# Antibody edits at an acidic surface of RimO

The binder covers a largely acidic surface formed by two helical segments and their adjoining loops on the MTTase N-terminal domain of *Shewanella* sp. RimO, the ribosomal protein uS12 methylthiotransferase. The binder is an antibody Fv, and numbering runs sequentially along each chain. All structures and outcomes here are computed predictions, plausible but untested by experiment.

Target: NRIGFVSLGCPKNLVDSERILTQLRIDGYEVTNSYDNADLVIVNTCGFIDAAVEESLDAVREALEENGKVIVTGCLGAKENQIREVHPDVLEITGPHSYEAVLKHVHKYVP

Starting design: VH: QVQLVQSGAEVKKPGASVKVSCKASGYTFTDHGMHWVRQAPGQGLEWMGYINPDSGATSYHQNFKDRVTMTRDTSISTAYMELSRLRSDDTAVYYCARQPSKKGLEMIMDIWGQGTTVTVSS VL: DIVMSQSPSSLSASVGDRVTITCKSSQSLYSSRTKRNYLAWYQQKPGKSPKLLIYWASTRESGVPDRFSGSGSGTDFTLTISSLQPEDFATYYCQQSYILATFGQGTKLEIK

A model of the two together, with the target as the first chain:
Amino acid sequence: NRIGFVSLGCPKNLVDSERILTQLRIDGYEVTNSYDNADLVIVNTCGFIDAAVEESLDAVREALEENGKVIVTGCLGAKENQIREVHPDVLEITGPHSYEAVLKHVHKYVP
Amino acid sequence: QVQLVQSGAEVKKPGASVKVSCKASGYTFTDHGMHWVRQAPGQGLEWMGYINPDSGATSYHQNFKDRVTMTRDTSISTAYMELSRLRSDDTAVYYCARQPSKKGLEMIMDIWGQGTTVTVSS
Amino acid sequence: DIVMSQSPSSLSASVGDRVTITCKSSQSLYSSRTKRNYLAWYQQKPGKSPKLLIYWASTRESGVPDRFSGSGSGTDFTLTISSLQPEDFATYYCQQSYILATFGQGTKLEIK
């Protein structure tokens, strides 16, 4: 029951990341920064500027390549069509401030 | 042996639709993405789109986005590409192509079908 | 779309020659996160389906003869055939896999 977590470096992502991490630990999941040892990877993205969008999409690519079971959330998640068009193999995409949706998806794929 | 076998040649009039099938064998169909690529006579390869056969999720090139539909039937290991509102410049050979399951090979095409010739003429 | 440009458009060579085909992309295909160049090469013989030769710019697909090699990084890539054989008559395509897929226009190789 190990969850990989990648948070891109927006100040907004830091707050959302702490909420997600805290609840995952309360729910009994082990959180790791390793892709290979995780049952699922969450990428908490940033999309405020074009360079952050490119970095976020590249981080999603890395997670898909190293693990394959990827949930995307954060600011870029509000642009679901943009993410899904480039990375159709992502399991779920949620927007910012949707930590309950992220947790629901985690429970679905890693009960 | 891994192979992709496509449906036979089609002749269509402008304005019609065509649906090409691609039956996979020799591997686990849902473990590998499927691409569609076309080639007009004397021209190069043109990527049309991708389908994840497990989830059904698709990604289409913007030139085809409003006219193409990619689907699959996992019970018979078959992928489909339907192109609507056909024009004469849609005359081409249409290929399905398998994506490897190995990590890092997304959008790479390792096994190709034999191709399906679609001719659009009045 | 990432634009892929090949040169030359066509060339003729003799059996035993060393042949070089180049491919340029309109933006870098390198990811510093994965440390990979997302560039593939395909061979297509007349009347046949394409065949994958090279992926990640320089890694040969299984069963591809070692006279085929790929090199380059970023925006500039090269396919080399070190000693041309009669069966190498074909059209060669580069393809970026960094953002979806885009093929180059092709390079037709004719054997004298």
């Amino acid at each position: 029951n190990r969850i990989g977590f990648v948070s891109l470096g927006c100040p907004k992502n830091l707050v959302d990341s702490e909420r997600i991490l805290t609840q995952l630990r309360i729910d009994g999941y082990e959180v790791t920064n390793s892709y290979d040892n995780a049952d699922l990877v969450i990428v908490n993205t940033c999309g405020f500027i074009d360079a952050a969008v490119e970095e976020s999409l590249d981080a999603v690519r890395e997670a898909l390549e190293e693990n394959g079971k990827v949930i995307v959330t954060g600011c870029l998640g509000a642009k679901e069509n943009q993410i899904r068009e480039v990375h159709p193999d992502v399991l779920e995409i949620t927007g910012p401030h949707s930590y309950e949706a992220v947790l629901k998806h985690v429970h679905k794929y890693v009960p | 042996q891994v192979q992709l076998v496509q449906s036979g040649a089609e002749v269509k009039k402008p304005g019609a639709s065509v649906k090409v099938s691609c039956k996979a064998s020799g591997y686990t169909f849902t473990d590998h993405g499927m691409h569609w690529v076309r080639q007009a006579p004397g021209q190069g390869l043109e990527w049309m789109g991708y389908i994840n056969p497990d989830s059904g999720a698709t990604s289409y090139h913007q030139n085809f986005k409003d006219r193409v539909t990619m689907t699959r039937d996992t019970s018979i290991s078959t992928a489909y590409m339907e192109l609507s509102r056909l024009r004469s410049d849609d005359t081409a050979v249409y290929y399905c192509a398998r994506q490897p399951s190995k990590k890092g090979l997304e959008m790479i095409m390792d096994i190709w079908g034999q191709g399906t010739t679609v001719t659009v003429s009045s | 779309d990432i634009v892929m440009s090949q040169s030359p458009s066509s060339l003729s060579a003799s059996v035993g020659d060393r042949v070089t085909i180049t491919c340029k992309s309109s933006q870098s295909l390198y990811s510093s996160r994965t440390k990979r160049n997302y560039l593939a090469w395909y061979q297509q013989k007349p009347g046949k389906s394409p065949k994958l030769l090279i992926y990640w710019a320089s890694t040969r697909e299984s069963g591809v003869p070692d006279r085929f090699s790929g090199s380059g990084s970023g925006t500039d890539f090269t396919l080399t055939i070190s000693s041309l054989q009669p069966e190498d008559f074909a059209t060669y395509y580069c393809q970026q896999s960094y953002i979806l897929a885009t093929f180059g226009q092709g390079t037709k190789l004719e054997i004298k």

Binder residues are labelled heavy or light, and residues with neither label belong to the target. At the start, the light chain's CDR-L1 loop lies along the helix bearing Glu55, Asp58, Arg61, Glu62 and Glu65, while CDR-H3 meets its end at Glu65 and Glu66. CDR-H2 covers Glu85, Pro88 and Asp89, and CDR-L3 reaches Arg61 and Val86. Each mutant is built on and compared with the template, the best design up to that point.

## 1. Heavy 59, light 38 and light 98

Changing heavy serine 59 to alanine, light tyrosine 38 to tryptophan and light tyrosine 98 to aspartate sharply reduces predicted binding. In the template, heavy Ser59 hydrogen-bonds to the Glu85 backbone, light Tyr38 bonds to Glu65, and both tyrosines rest against Arg61. The mutant cannot be placed reliably. Lost hydroxyls, a bulkier ring and added negative charge could each contribute, and the starting design remains the template.

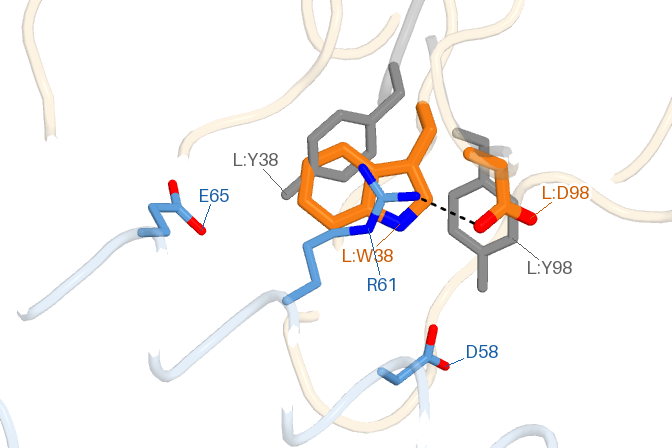
Light tyrosine 98 to aspartate and tyrosine 38 to tryptophan, with old side chains gray, new ones orange, and target Asp58, Arg61 and Glu65 blue. Only one of the repeated predictions is pictured each time, with dashes for its possible hydrogen bonds; the discussion ignores those that don't recur across predictions.

## 2. Heavy 104 and light 33

With heavy glycine 104 to glutamate and light arginine 33 to tyrosine, predicted binding is greatly reduced. Tyrosine cannot keep the salt bridges from light Arg33 to Glu55 and Glu62, and the glutamate replaces a glycine that grazes Glu65. Both edits plausibly worsen the charge match, although the mutant's placement is too uncertain to confirm this.

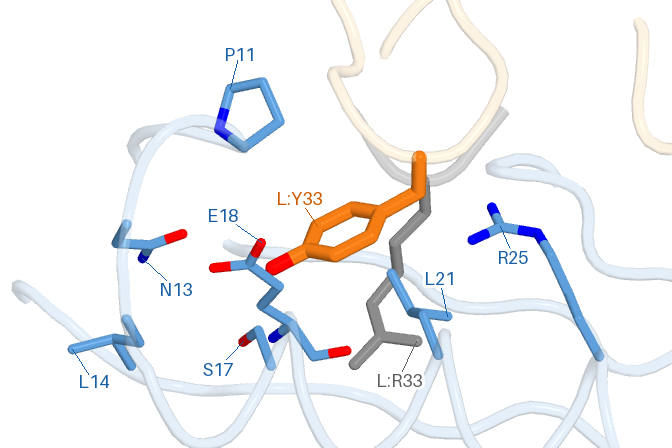
Light arginine 33 to tyrosine, with the old binder overlaid on the new pose and target residues including Asn13, Leu14, Ser17 and Glu18.

## 3. Heavy 58 and 59

Heavy threonine 58 to isoleucine and serine 59 to histidine together reduce predicted binding. Heavy Ile58 finds no lasting contact. Heavy His59 leans on Glu85 but lacks serine's backbone hydrogen bond and Pro88 contact. The bond from heavy Asn52 to Asp89 and the salt bridge from heavy Lys65 to Glu85 also disappear, suggesting that the larger residues unsettle this patch despite new light-chain contacts.

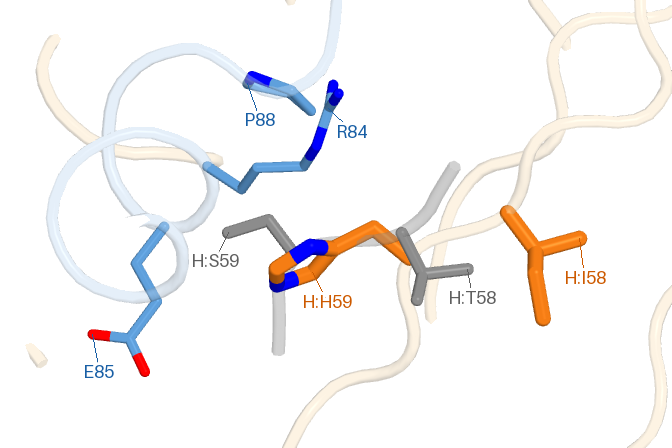
Heavy serine 59 to histidine and threonine 58 to isoleucine, with target Arg84, Glu85 and Pro88.

## 4. Light 31

Light serine 31 to asparagine probably reduces predicted binding. Serine hydrogen-bonds to Asp58, whereas asparagine lies against that residue and bonds to its backbone. Arg61 gains polar partners but loses its packing with light Tyr98, and heavy Lys65 loses its bridge to Glu85. This mixed exchange offers no clear explanation, and the edit is dropped.

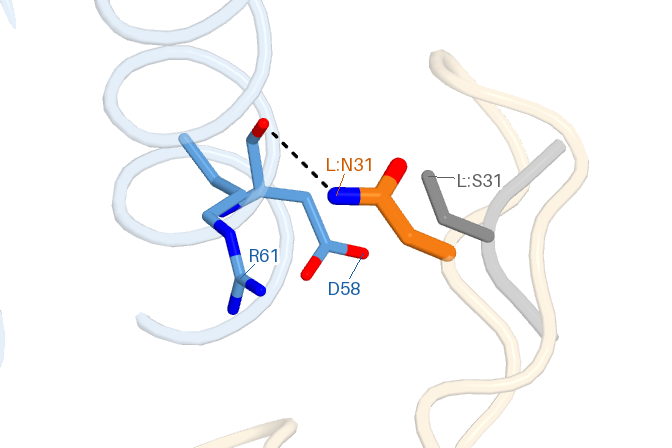
Light serine 31 to asparagine, with target Asp58 and Arg61.

## 5. Heavy 103

Heavy lysine 103 to arginine improves predicted binding. Lysine contacts Glu65 and Glu66, bonding only to the Glu66 backbone. Arginine lies along Glu65, Glu66 and Asn67 and bonds to the backbone of each. Its broad guanidinium group may suit the exposed carbonyls at this helix end, at least in the present loop. The mutant becomes the template.

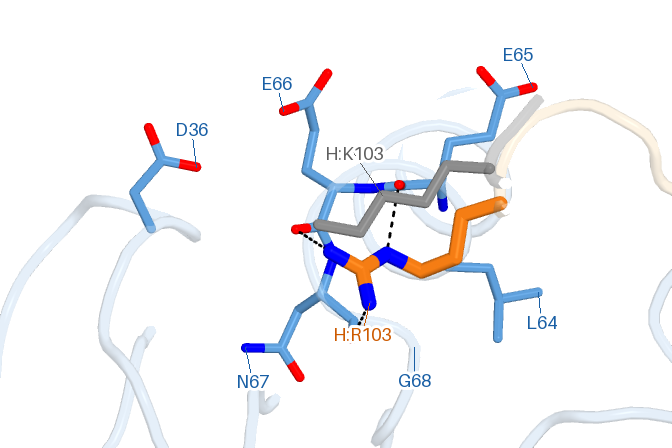
Heavy lysine 103 to arginine, with target Asp36 and Leu64 through Gly68.

## 6. Heavy 105, 106 and 108

When heavy leucine 105 to proline, glutamate 106 to leucine and isoleucine 108 to valine are combined, predicted binding is improved. Heavy Glu106 sits near the like-charged Glu65, while its replacement nestles against Leu64 and Glu65. Heavy 105 and 108 have no persistent target contact before or after. Heavy Arg103 trades its Glu65 contacts for a salt bridge to Asp36, and light Arg36 gains one to Glu66.

Relief of charge repulsion is a likely cause, but an effect on loop shape cannot be separated from it. All three edits are carried forward.

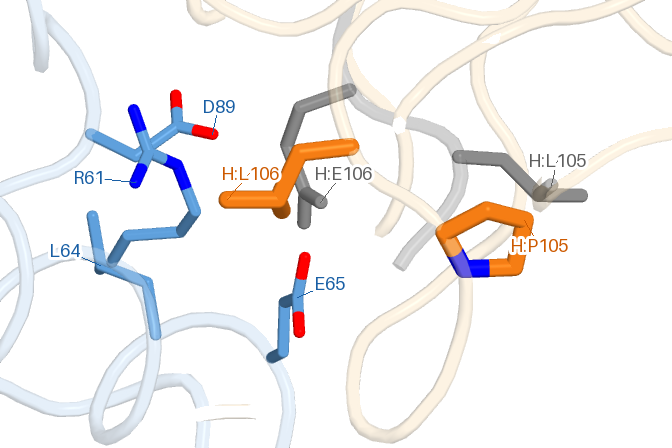
Heavy glutamate 106 to leucine and leucine 105 to proline, with target Arg61, Leu64, Glu65 and Asp89.

## 7. Heavy 102

Heavy lysine 102 to leucine leaves predicted binding essentially unchanged. Lysine only brushes Glu65 and Gly68, and leucine is similarly loose against Leu64, Gly68 and Asp89. The charge appears to matter little at such a peripheral position, and the template stays.

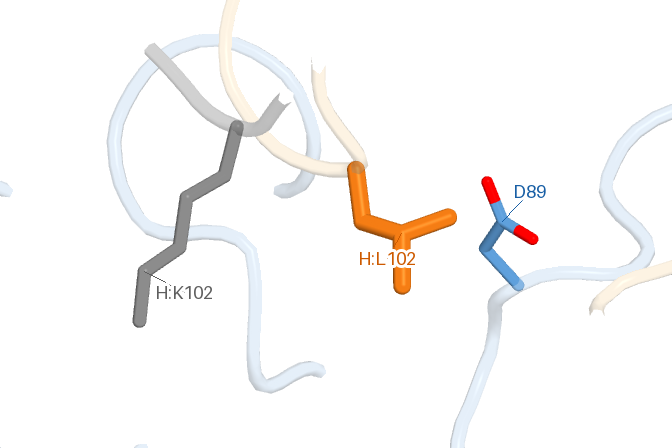
Heavy lysine 102 to leucine, with target Asp89 and the old binder superposed on the new pose.

## 8. Heavy 31 and light 36

After heavy aspartate 31 to serine and light arginine 36 to lysine, predicted binding is about the same. Neither residue at heavy 31 engages the target steadily. Light Lys36 keeps the salt bridges to Glu65 and Glu66, so either positive side chain seems adequate. Neither edit is kept.

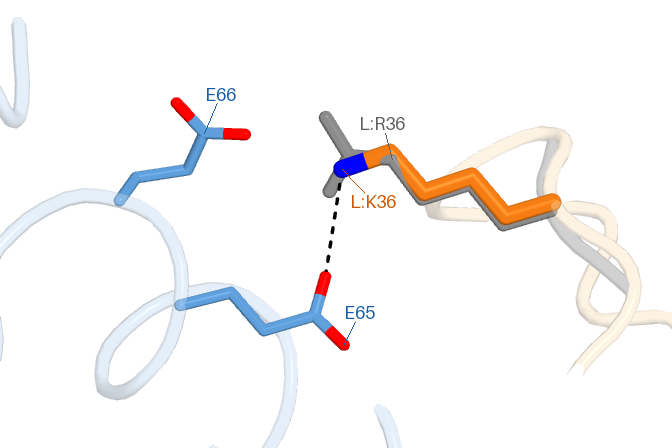
Light arginine 36 to lysine, with target Glu65 and Glu66.

## 9. Heavy 52

Changing heavy asparagine 52 to phenylalanine reduces predicted binding. The ring covers Pro88 and Asp89 but cannot reproduce asparagine's hydrogen bond to Asp89, and light Leu100 loses contact with Val86. Although heavy Gln99 picks up a bond to Asp89, that acid appears to prefer a small polar partner at heavy 52.

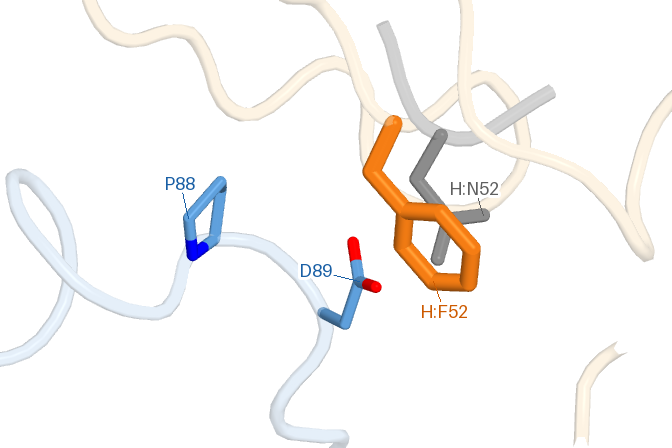
Heavy asparagine 52 to phenylalanine, with target Pro88 and Asp89.

## 10. Light 36

On its own, light arginine 36 to lysine leaves predicted binding effectively unchanged. Here lysine bridges to Glu65 but not Glu66, while light Tyr98 gains a bond to Glu54 and heavy Leu106 leaves Leu64. Read alongside mutant 8, this suggests that the Glu66 bridge is dispensable. The template keeps arginine.

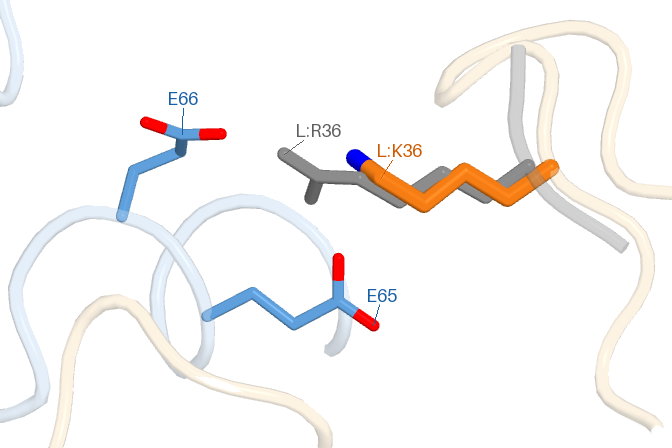
Light arginine 36 to lysine, beside target Glu65 and Glu66.

## 11. Light 33

With light arginine 33 to leucine, predicted binding is reduced. Leucine preserves the packing against Asp58, Ala59 and Glu62 but forfeits the salt bridges to Glu55 and Glu62. The links from light Ser31 to Asp58 and from heavy Arg103 to Asp36 also go. Filling this space seems insufficient without a positive charge.

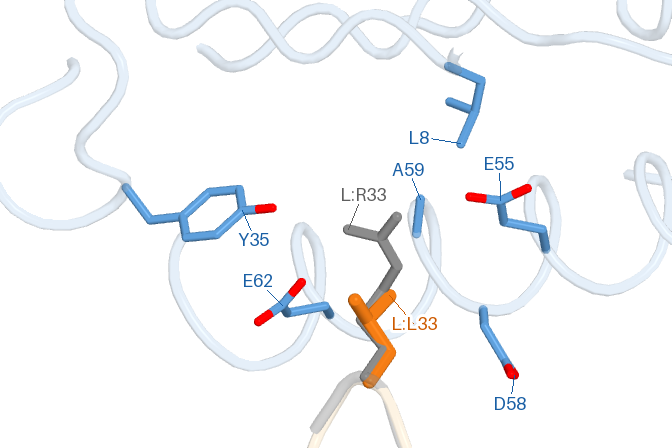
Light arginine 33 to leucine, with target residues including Glu55, Asp58, Ala59 and Glu62.

## 12. Heavy 57

Heavy alanine 57 to phenylalanine makes little difference to predicted binding. Alanine just reaches Pro88, whereas the ring rests on Arg84. Heavy Gln99 gains a bond to Asp89 as heavy Arg103 loses its bridge to Asp36. There appears to be room for an aromatic group but no net benefit, and the edit is not adopted.

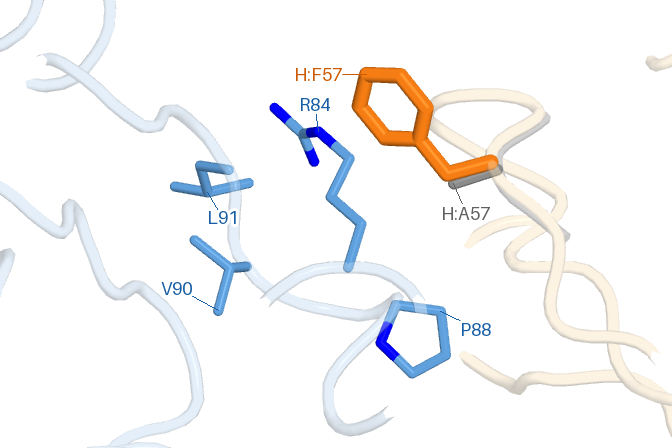
Heavy alanine 57 to phenylalanine, with target Arg84, Pro88, Val90 and Leu91.

## 13. Heavy 50, heavy 104 and light 100

Heavy tyrosine 50 to aspartate, heavy glycine 104 to lysine and light leucine 100 to lysine together reduce predicted binding severely. In the template, heavy Tyr50 covers Pro88 and bonds to Asp89, heavy Gly104 pairs backbone to backbone with Glu65, and light Leu100 touches Val86. No dependable pose emerges for the mutant. An acid facing Asp89 or the loss of glycine's flexibility could be responsible, but neither is tested alone.

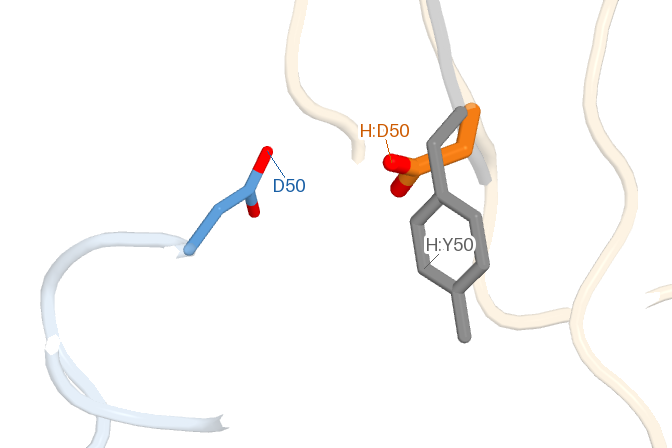
Heavy tyrosine 50 to aspartate, with the target's own Asp50 and the old binder overlaid on the new pose.

## 14. Heavy 106, heavy 107 and light 32

With heavy leucine 106 to proline, heavy methionine 107 to tyrosine and light serine 32 to proline, predicted binding is roughly unchanged. Heavy Pro106 keeps the Glu65 contact but not Leu64, heavy Tyr107 adds a bond to the Val86 backbone, and light Pro32 skims Asp58. Salt bridges to Asp36 and Glu66 are lost, as is light Leu100's Val86 contact. Gains and losses may cancel, and the template stands.

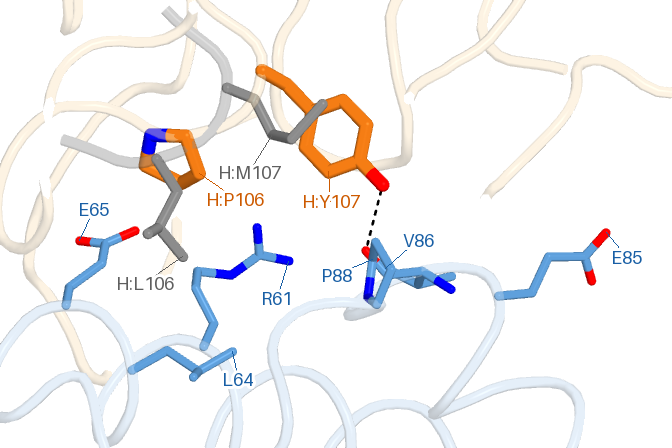
Heavy leucine 106 to proline and methionine 107 to tyrosine, with target residues including Leu64, Glu65 and Val86.

## 15. Light 31 and 100

Pairing light serine 31 to asparagine with light leucine 100 to lysine slightly improves predicted binding. Light Asn31 again lies against Asp58 and bonds to its backbone. Light Lys100 exchanges leucine's Val86 contact for packing and a salt bridge with Glu85, plausibly a better use of this acidic surface. Heavy Gln99 also bonds to Asp89, and heavy Leu106 engages Arg61. Both edits enter the template.

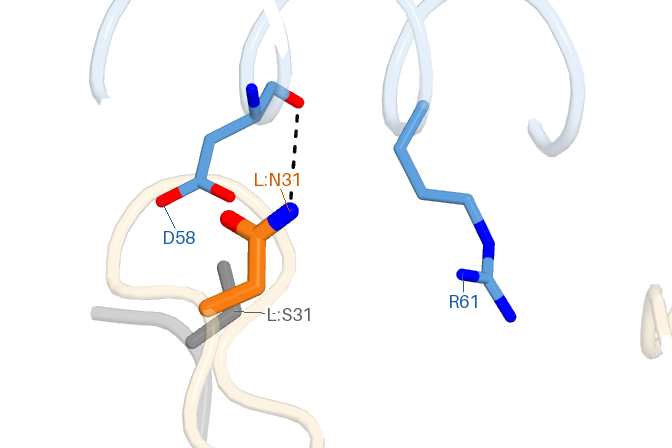
Light serine 31 to asparagine, beside target Asp58 and Arg61.

## 16. Heavy 106, light 31 and light 34

Heavy leucine 106 to tryptophan, light asparagine 31 to arginine and light threonine 34 to arginine greatly reduce predicted binding. Light Arg31 forms a salt bridge with Asp58, and light Arg34 with Glu65 and Glu66. However, light Arg31 also approaches the positive Arg61, heavy Trp106 packs against Asp89 in place of Arg61, and heavy Gln99 loses its Asp89 bond. Repulsion or crowding may outweigh the new bridges.

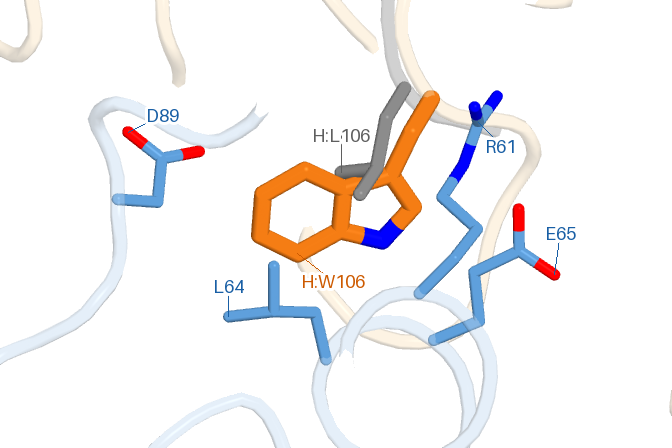
Heavy leucine 106 to tryptophan, with target Arg61, Leu64, Glu65 and Asp89.

## 17. Light 33

After light arginine 33 to lysine, predicted binding is much the same. Lysine retains the packing along Asp58, Ala59 and Glu62 and the salt bridge to Glu55, though not the one to Glu62. The contrast with leucine in mutant 11 suggests that positive charge matters more than arginine's particular shape. Arginine stays in the template.

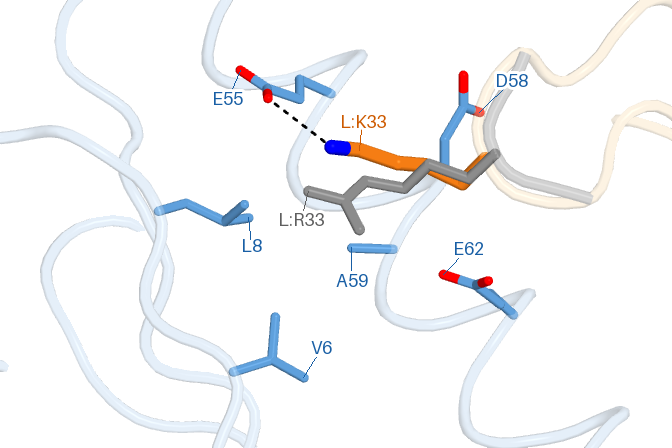
Light arginine 33 to lysine, with target residues including Glu55, Asp58, Ala59 and Glu62.

## 18. Heavy 103, heavy 106 and light 31

Heavy arginine 103 to lysine, heavy leucine 106 to proline and light asparagine 31 to serine leave predicted binding about level. Heavy 103 loosens from Asn67, heavy 106 retains only Glu65, and light Ser31 bonds to Asp58. Light Thr34 and light Tyr98 gain packing against Arg61, which may compensate. Arginine's earlier advantage at heavy 103 may therefore depend on its surroundings. The template is retained.

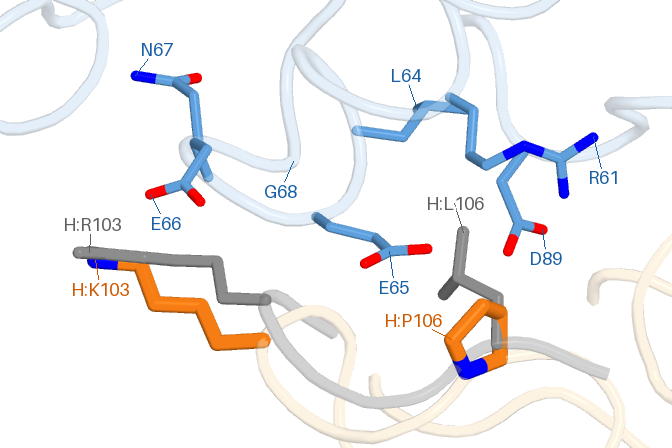
Heavy arginine 103 to lysine and leucine 106 to proline, with target Arg61, Leu64 through Gly68, and Asp89.

## 19. Light 31

Reverting light asparagine 31 to serine leaves predicted binding essentially unchanged. Serine still bonds to Asp58, light Tyr98 replaces heavy Leu106 against Arg61, and heavy Gln99 releases Asp89. Because this mutant retains light Lys100, the small gain in mutant 15 more likely comes from the lysine than from the asparagine. The reversion is not adopted.

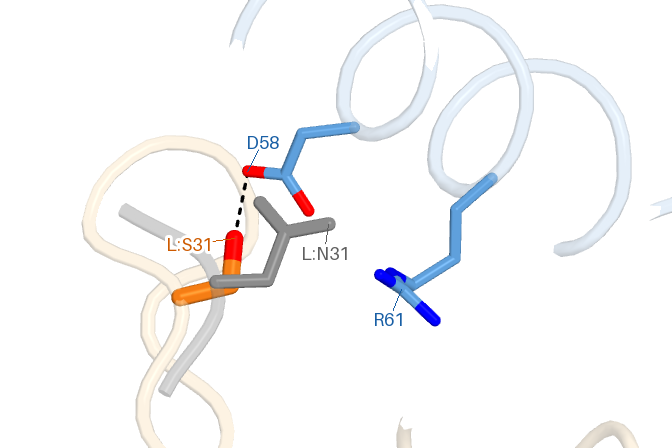
Light asparagine 31 to serine, with target Asp58 and Arg61.

## The resulting design

Mutant 15 is the best design overall, with a confidently modelled interface and predicted binding greatly improved over the start. It carries heavy Arg103, heavy Pro105, heavy Leu106, heavy Val108, light Asn31 and light Lys100.

Final design: VH: QVQLVQSGAEVKKPGASVKVSCKASGYTFTDHGMHWVRQAPGQGLEWMGYINPDSGATSYHQNFKDRVTMTRDTSISTAYMELSRLRSDDTAVYYCARQPSKRGPLMVMDIWGQGTTVTVSS VL: DIVMSQSPSSLSASVGDRVTITCKSSQSLYNSRTKRNYLAWYQQKPGKSPKLLIYWASTRESGVPDRFSGSGSGTDFTLTISSLQPEDFATYYCQQSYIKATFGQGTKLEIK

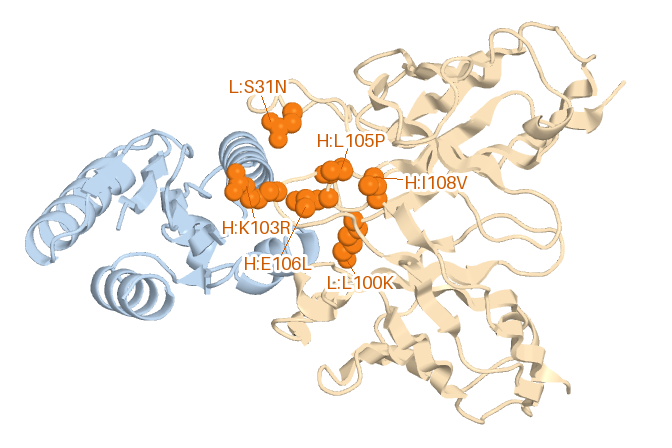
The whole final complex, with the target pale blue, the binder pale orange and side chains that differ from the start as orange spheres.

## What this surface favors

Along the acidic helix, the predictions favor arginine or lysine at light 33, facing Glu55 and Glu62, and at light 36, facing Glu65. Light 31 suits a small, neutral hydrogen-bonding residue beside Asp58. Light Tyr38 and light Tyr98 contact the region around Arg61, though neither is tested alone. At the helix end, heavy 106 appears best modest in size and nonpolar, and arginine at heavy 103 can help, depending on context.

Around Glu85, Pro88 and Asp89, the favored arrangement keeps the hydrogen-bonding side chains of heavy Tyr50, heavy Asn52 and heavy Ser59. Heavy Lys65 and light Lys100 supply positive charge to Glu85.

The predictions argue against hydrophobic replacements for light Arg33 or heavy Asn52. Less certainly, since the evidence comes from combined edits, they disfavor acids facing the target's acids, replacement of heavy Gly104, and bulky residues at heavy 59 or heavy 106. Positive charge appears most useful where it reaches a carboxylate without crowding the interface or approaching Arg61.